Interviewer: The target is a helix-turn-helix domain-containing protein from Gammaproteobacteria, with this sequence: MIQYIKLNNTNQIQINDSGKGVYYALIWFWKGRKTKISYGELSDKSGVSDHGIRFWLRALRNIGVIDIDDESHYLSFTLKHIERDNVEFIYSNF

The starting design is a 63-residue minibinder: SDAPVLAAFQEGFYKHDGMSREQYRGFLRWLKEMSQDESLSPELRAYLQKNHDFIYEESRDYL

Co-folded model of the target and the binder:
């Protein structure tokens, strides 16, 4: 079985436990009203390596879950769909 | 045979964001090779090619 993060009926990507960790960490900071964070802060909260952080941020942005503005030592982000609760995790065949 | 290749891919996908650069290049190379392996079903080949492109595109800055 393959795990996916699904934004709507047509927008989904394959995801692993690291990708889920990044998403949940972003929710945590967002709910705490902290939307400008360092990569180190995100890495610490998610438990995901620097490469994994960068990989999953780009993937989540590309599917439309977040918007990000990236400066040298920090990122600023908006969770596009958190108030609408239309993000879900599903399992499927390939 | 499809089953061993799919299992190997799933293991690599689970781990890829923790690999060294060299391991990661090897994983991507393996994905490309398997996507062209005529012993695999067309469906699995297409799936592996899609994942190769996804992982490669999202990881270019790391490589």
């Amino acid at each position: 079985m393959i795990q996916y993060i699904k934004l709507n009926n047509t927008n989904q990507i394959q995801i692993n436990d690291s990708g889920k960790g990044v998403y949940y960490a972003l929710i945590w900071f967002w709910k705490g009203r902290k939307t400008k964070i360092s990569y180190g802060e995100l890495s610490d909260k998610s438990g995901v390596s620097d490469h994994g952080i960068r990989f999953w941020l780009r993937a989540l942005r590309n599917i439309g879950v977040i918007d990000i503005d990236d400066e040298s030592h920090y990122l600023s982000f908006t969770l596009k769909h958190i108030e609408r609760d239309n993000v879900e995790f599903i399992y499927s065949n390939f | 045979s499809d089953a061993p290749v799919l299992a190997a891919f799933q293991e690599g996908f689970y781990k890829h964001d923790g690999m060294s650069r060299e391991q990661y290049r090897g994983f991507l190379r393996w994905l490309k090779e398997m996507s062209q392996d005529e012993s695999l079903s067309p469906e699995l080949r297409a799936y592996l090619q899609k994942n190769h492109d996804f992982i490669y595109e999202e990881s270019r800055d790391y490589l």

How does it sit?

Designer: The structures and outcomes here are all predictions, with no experimental measurements behind them. The binder engages mainly through its first and third helices. On the first, Phe13 and Asp17 meet the target around Asn16 and Trp56. The third runs past the target's Phe94, Gln14, Phe55 and Arg58, ending near its His51.

Interviewer: What happens on swapping the binder's phenylalanine 13 to asparagine?

Designer: Phe13 rests against the target's Gln14, Ile15, Asn16 and Trp56, with a backbone hydrogen bond to Asn16. The variant scores below the starting design, which remains the incumbent, the best so far. No reliable bound arrangement emerges, probably because a small polar amide cannot cover the surface the ring does.

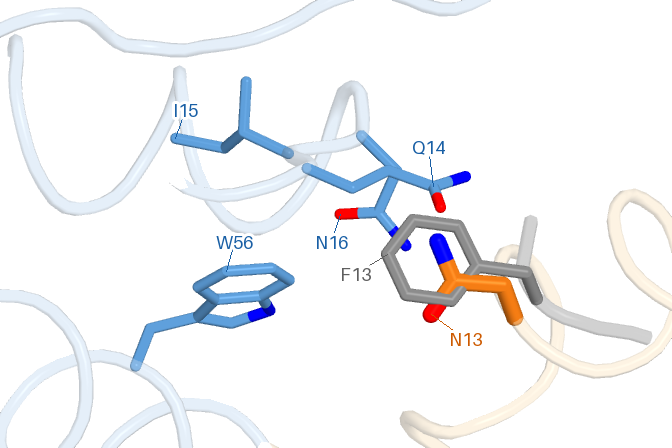
Phenylalanine 13 to asparagine, with the old side chain gray, the new one orange, and the target's Gln14, Ile15, Asn16 and Trp56 blue. Here and below, any dashes link polar atoms that lie close in one sampled model; the discussion ignores those that don't recur across predictions.

Interviewer: What about aspartate 17 to threonine with phenylalanine 54 to glutamate?

Designer: Asp17 hydrogen-bonds to the target's Asn16, Ser18 and Trp56 and has a backbone hydrogen bond with Ser49. Phe54, on the third helix, lies against the target's Phe55 and Ala59. Predicted affinity falls, and the binder's placement becomes uncertain. Disturbing the polar network or putting charge on a nonpolar patch could each be responsible.

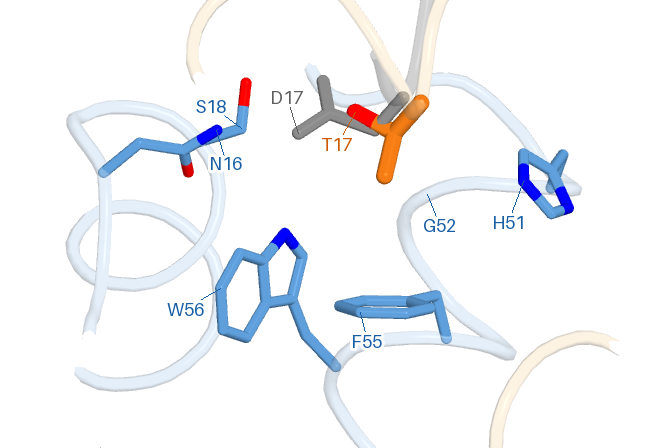
Aspartate 17 to threonine, near the target's Asn16, Ser18 and Trp56.

Interviewer: And aspartate 17 to tyrosine, alone?

Designer: This removes the carboxylate held among the target's Asn16, Ser18 and Trp56, and is predicted to be harmful. The complex has no dependable pose. A bulky phenol presumably cannot reproduce the hydrogen bonds that a compact acid accepts.

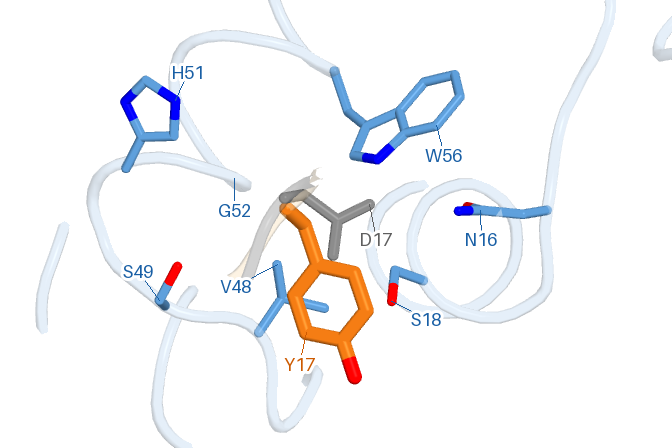
Aspartate 17 to tyrosine, with the target's Asn16, Ser18, Ser49 and Trp56.

Interviewer: How does phenylalanine 13 to lysine fare?

Designer: Without the ring that spans the target's Ile15 and Trp56, the variant scores below the incumbent. Its contacts cannot be assigned with confidence, but a flexible, charged chain seems a poor substitute for a flat hydrophobic face.

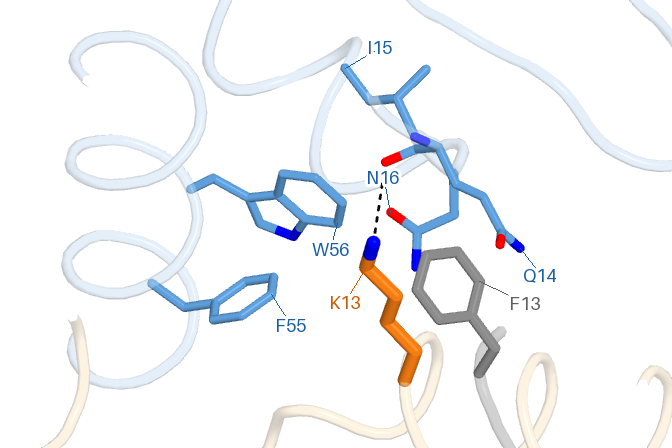
Phenylalanine 13 to lysine, beside the target's Gln14, Ile15, Asn16 and Trp56.

Interviewer: What about phenylalanine 13 to histidine?

Designer: That puts a different ring where Phe13 meets the same target patch. Predicted affinity falls, and the pose is unresolved. Histidine is smaller and more polar, so aromatic character alone appears insufficient.

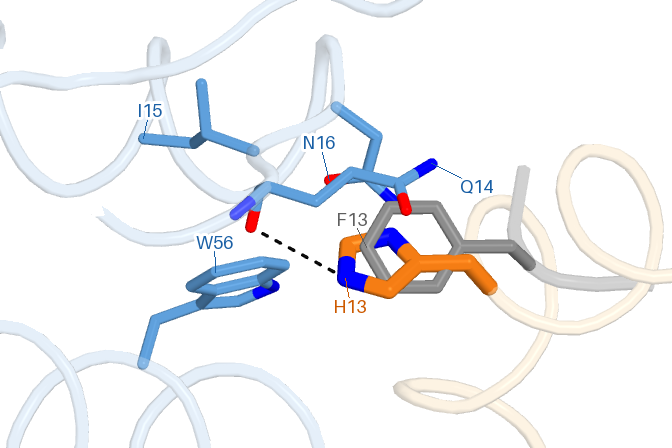
Phenylalanine 13 to histidine, with the target's Gln14, Ile15, Asn16 and Trp56.

Interviewer: Suppose phenylalanine 13 to proline comes with aspartate 17 to glutamate?

Designer: Both original residues contact the target's Asn16 and Trp56. The pair is predicted to be harmful, leaving no convincing bound structure. Proline may distort the helix as well as removing the aromatic ring, while glutamate may carry the charge too far out. Their effects cannot be separated.

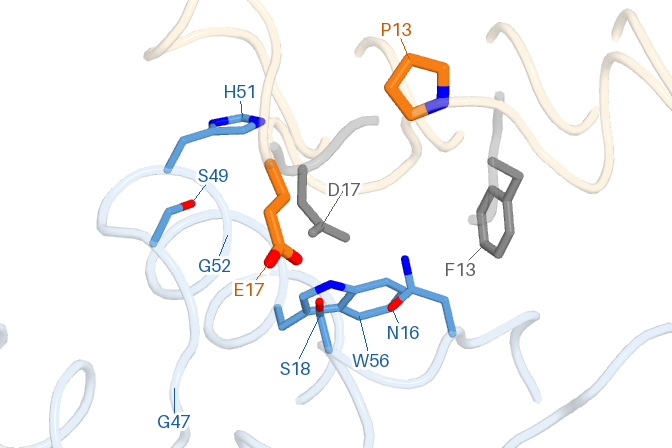
Aspartate 17 to glutamate and phenylalanine 13 to proline, laid onto the earlier design's pose near the target's Asn16, Ser18 and Trp56.

Interviewer: What does tyrosine 24 to leucine do?

Designer: Tyr24, on the second helix, leans on the target's His51. Predicted affinity rises sharply, and the Leu24 variant becomes the incumbent. Leucine only grazes His51. Elsewhere, the binder's Phe54 gains contact with the target's Trp56, while its Ser59 eases off the target's Phe55. Removing the large ring may let the helices settle better, though the local contacts do not explain so large a gain.

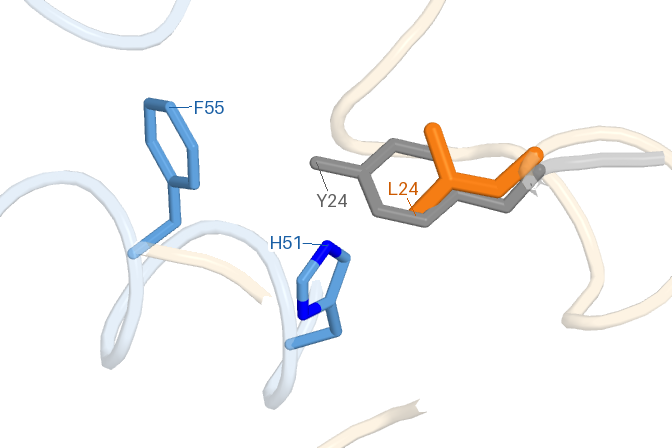
Tyrosine 24 to leucine, near the target's His51 and Phe55.

Interviewer: With Leu24 in place, what about glutamate 58 to methionine?

Designer: Glu58, on the third helix, lies against the target's Phe55 and Arg58. It makes a salt bridge and a backbone hydrogen bond with that arginine, plus a hydrogen bond to the target's Asn62. The variant scores far above the incumbent, so Met58 is carried forward. Methionine gives up the salt bridge and the Asn62 bond, keeps the rest, and adds the target's Ala59. Covering this nonpolar surface is probably worth more than polar bonds that must compete with water.

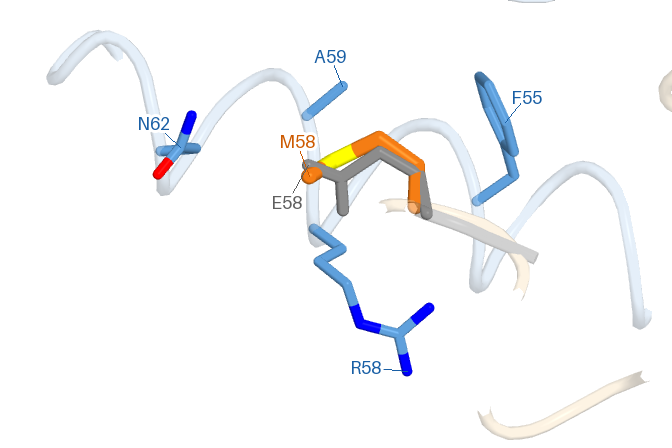
Glutamate 58 to methionine, with the target's Phe55, Arg58, Ala59 and Asn62.

Interviewer: And aspartate 17 to tyrosine together with leucine 44 to tyrosine?

Designer: Asp17 holds its hydrogen-bond network and now also touches the target's Gly52. Leu44, on the third helix, meets the target's Phe94. Predicted affinity falls steeply, with no trustworthy pose. Tyr17 is the likelier cause, given its earlier result alone, but Tyr44 may contribute.

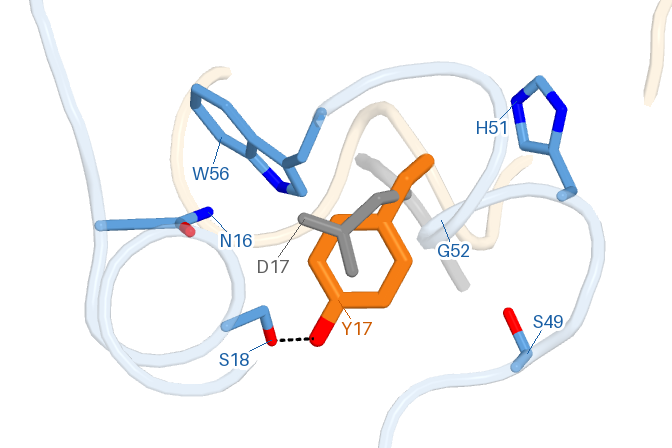
Aspartate 17 to tyrosine, among the target's Asn16, Ser18, Gly52 and Trp56.

Interviewer: What comes of serine 59 to tryptophan?

Designer: Ser59, late in the third helix, just brushes the target's His51 and Phe55. The swap is predicted to be very harmful, and the binder can no longer be placed reliably. Light contact need not mean spare room, and the indole probably crowds the interface.

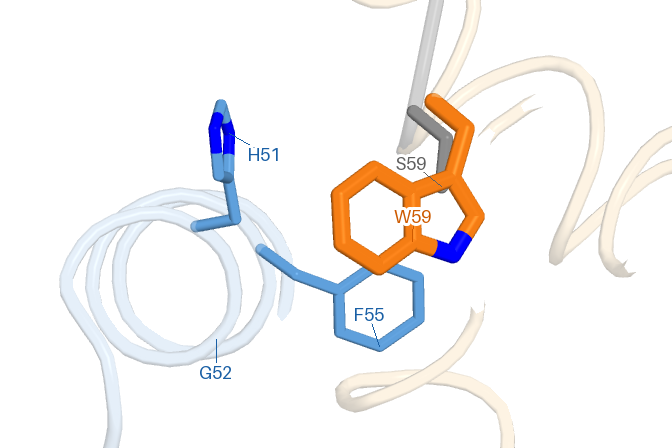
Serine 59 to tryptophan, beside the target's His51, Gly52 and Phe55.

Interviewer: How about phenylalanine 13 to glutamine?

Designer: Phe13 still covers the target's Gln14, Ile15, Asn16 and Trp56. This variant scores far below the incumbent. Glutamine retains the backbone bond to Asn16 but packs only against Gln14, while the binder's Met58 picks up the target's Asn62. Since the backbone bond survives, lost hydrophobic packing is the likely cause, consistent with the other swaps here.

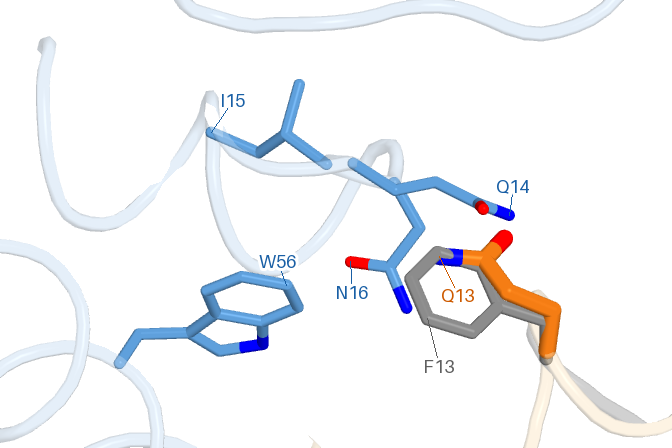
Phenylalanine 13 to glutamine, near the target's Gln14, Ile15, Asn16 and Trp56.

Interviewer: What about tyrosine 14 to alanine with leucine 44 to phenylalanine?

Designer: Tyr14, on the first helix, hardly reaches the target's Asn16, and Leu44 rests on its Phe94. The pair is predicted to be helpful, and both swaps join the incumbent. Each new residue keeps much the same contact, while the binder's Phe9 leaves the target's Gln14. Alanine may stabilize the helix, or phenylalanine may pair well with the target's ring, but this variant cannot tell us which.

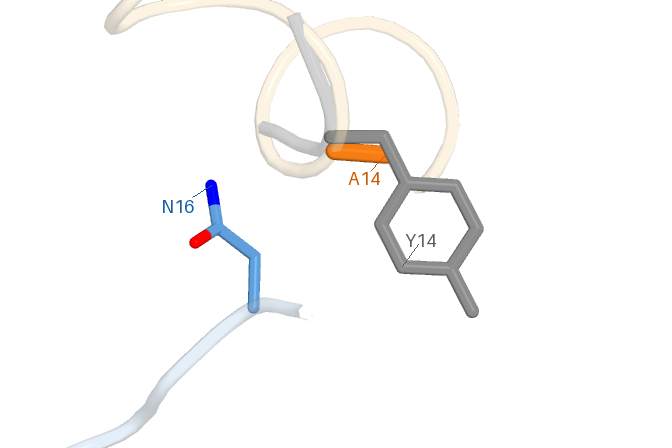
Tyrosine 14 to alanine, with the target's Asn16.

Interviewer: And serine 59 to threonine?

Designer: Serine makes only glancing contact with the target's His51 and Phe55. Predicted affinity falls. Threonine presses against both, and the binder's Phe9 returns to the target's Gln14, so added contact is no guarantee of improvement. The extra methyl may crowd the site, and its branching may suit the helix less.

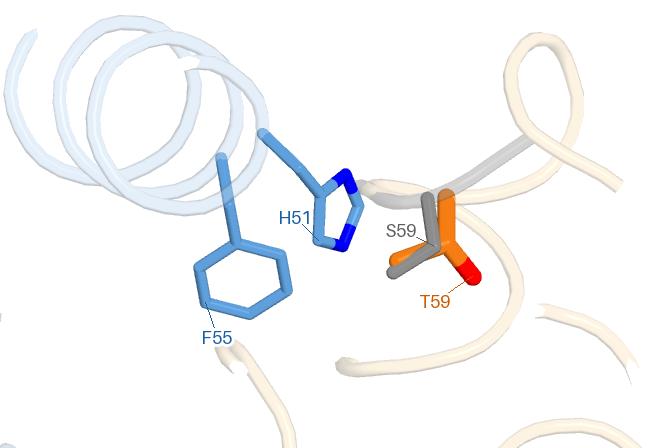
Serine 59 to threonine, near the target's His51 and Phe55.

Interviewer: What does glutamine 10 to lysine change?

Designer: Gln10, on the first helix, touches the target's Ile2 and hydrogen-bonds to the backbone of its Met1. The variant scores about level with the incumbent, so Gln10 stays. Lysine keeps the Ile2 contact without the bond, and the binder's Phe9 meets the target's Gln14. That bond at the chain's end seems to contribute little.

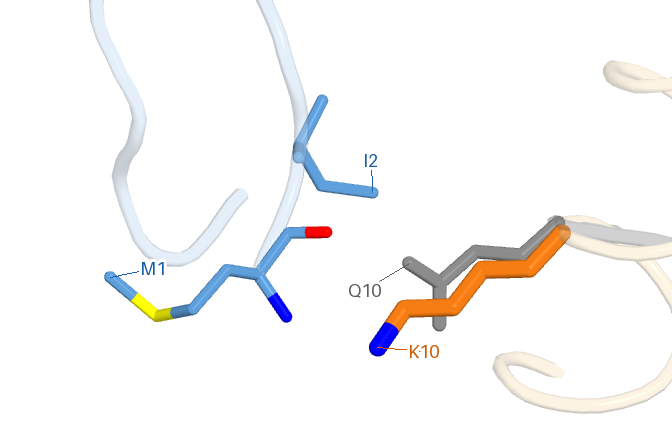
Glutamine 10 to lysine, beside the target's Met1 and Ile2.

Interviewer: Suppose phenylalanine 44 to leucine is paired with tyrosine 47 to histidine?

Designer: Both third-helix rings lie on the target's Phe94, and Tyr47 hydrogen-bonds to its Gln14. The pair is predicted to be harmless, though it is not adopted. Those contacts persist, and His47 also reaches the target's Ile2. The binder's Glu43 and Phe9 gain the target's Phe94 and Gln14, respectively. An aromatic residue at position 44 therefore looks optional, unless the added contacts are compensating.

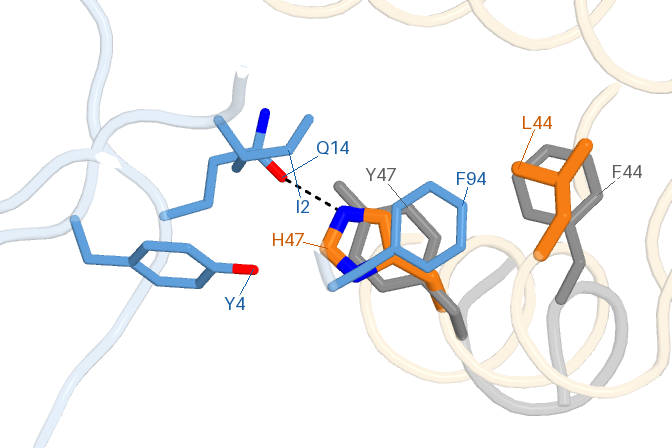
Tyrosine 47 to histidine and phenylalanine 44 to leucine, with the target's Ile2, Tyr4, Gln14 and Phe94.

Interviewer: How do phenylalanine 54 to leucine and serine 59 to asparagine fare together?

Designer: Phe54 spans the target's Phe55, Trp56 and Ala59, while Ser59 skims its His51 and Phe55. Predicted affinity falls a long way. Asn59 hydrogen-bonds to His51, but Leu54 finds no lasting contact. The binder also loses Asn51's bond to the target's Gln14, Ile55's packing against its Phe55, and Asp61's salt bridge with its Arg58. The third helix seems to loosen, and either swap could contribute.

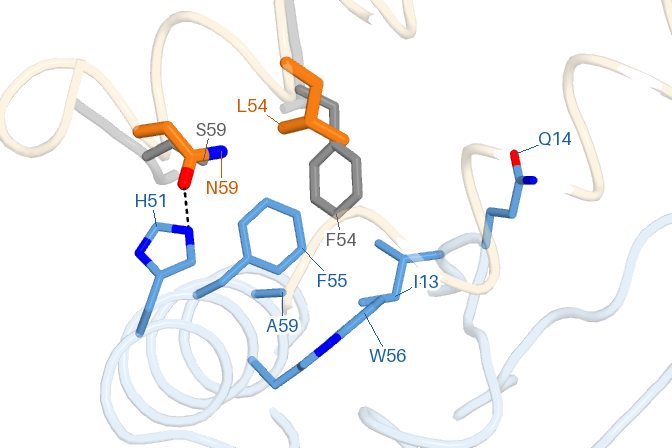
Phenylalanine 54 to leucine and serine 59 to asparagine, near the target's His51, Phe55, Trp56 and Ala59.

Interviewer: What about leucine 24 to asparagine with asparagine 51 to methionine?

Designer: Leu24 sits at the fringe of the target's His51, and the binder's Asn51 hydrogen-bonds to the target's Gln14. Predicted affinity holds roughly steady, and the incumbent stays. Asn24 remains peripheral, while Met51 replaces the bond with packing. The binder's Ser59 settles against the target's Phe55, and Met58 loses its backbone bond to the target's Arg58. This hints that the earlier gain at position 24 owes more to removing tyrosine than to adding leucine.

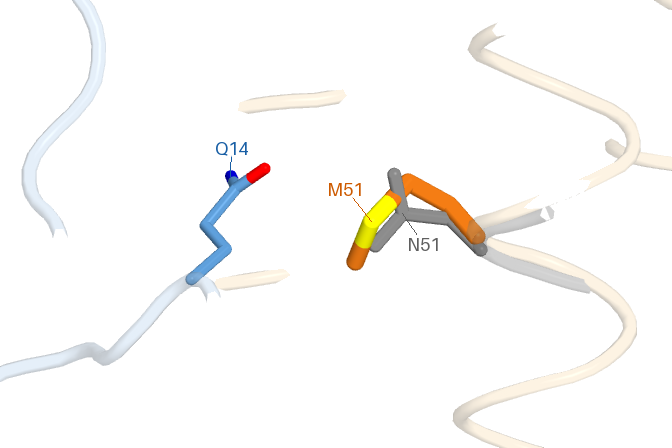
Asparagine 51 to methionine, beside the target's Gln14.

Interviewer: And tyrosine 47 to histidine by itself?

Designer: Tyr47 bonds to the target's Gln14 and leans on its Phe94. The variant scores about the same as the incumbent and is not carried forward. Histidine does both jobs, which probably explains the tolerance, and the binder's Phe9 again reaches Gln14. It also suggests that the earlier return to Leu44 costs little, at least alongside His47.

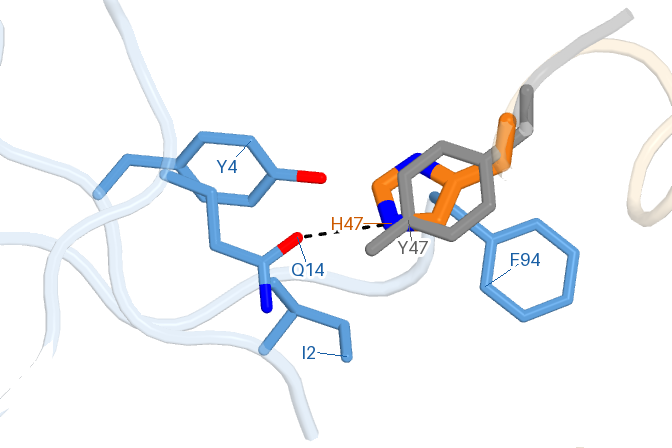
Tyrosine 47 to histidine, near the target's Ile2, Tyr4, Gln14 and Phe94.

Interviewer: Which design comes out best overall?

Designer: The one carrying tyrosine 24 to leucine, glutamate 58 to methionine, tyrosine 14 to alanine and leucine 44 to phenylalanine. It scores far above the start, with a confidently predicted interface. Its sequence is: SDAPVLAAFQEGFAKHDGMSREQLRGFLRWLKEMSQDESLSPEFRAYLQKNHDFIYEMSRDYL

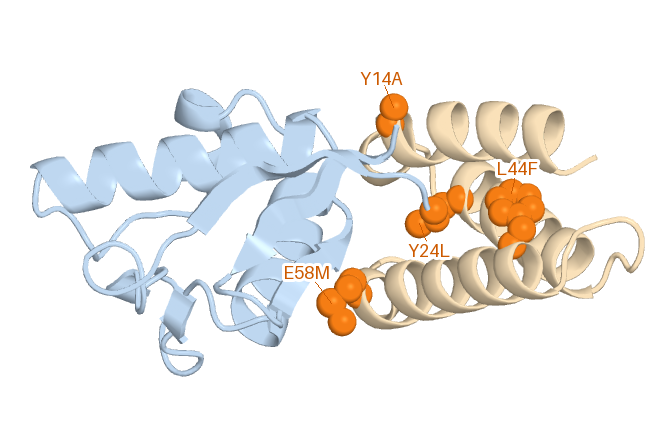
The whole final complex, with the target pale blue, the binder pale orange, and side chains that differ from the start as orange spheres.

Interviewer: So what does this target want from a binder?

Designer: On the first helix, the predictions favor a hydrophobic ring, Phe13, against the target's Gln14 to Asn16 stretch, and a short acid, Asp17, among its Asn16, Ser18 and Trp56. On the third, they favor nonpolar cover for the target's Phe55 and Ala59, supplied by Met58 and probably Phe54, whose replacements appear only in pairs. They also favor something smaller than tyrosine at binder position 24 and a small serine at 59.

There is more latitude at binder positions 10, 44, 47 and 51, where substitutes that stay in touch with the same target residues can leave predicted affinity about level. The swaps to avoid, by these predictions, are polar or charged residues at 13, a bulky ring at 17, a return to glutamate at 58, and added bulk at 59.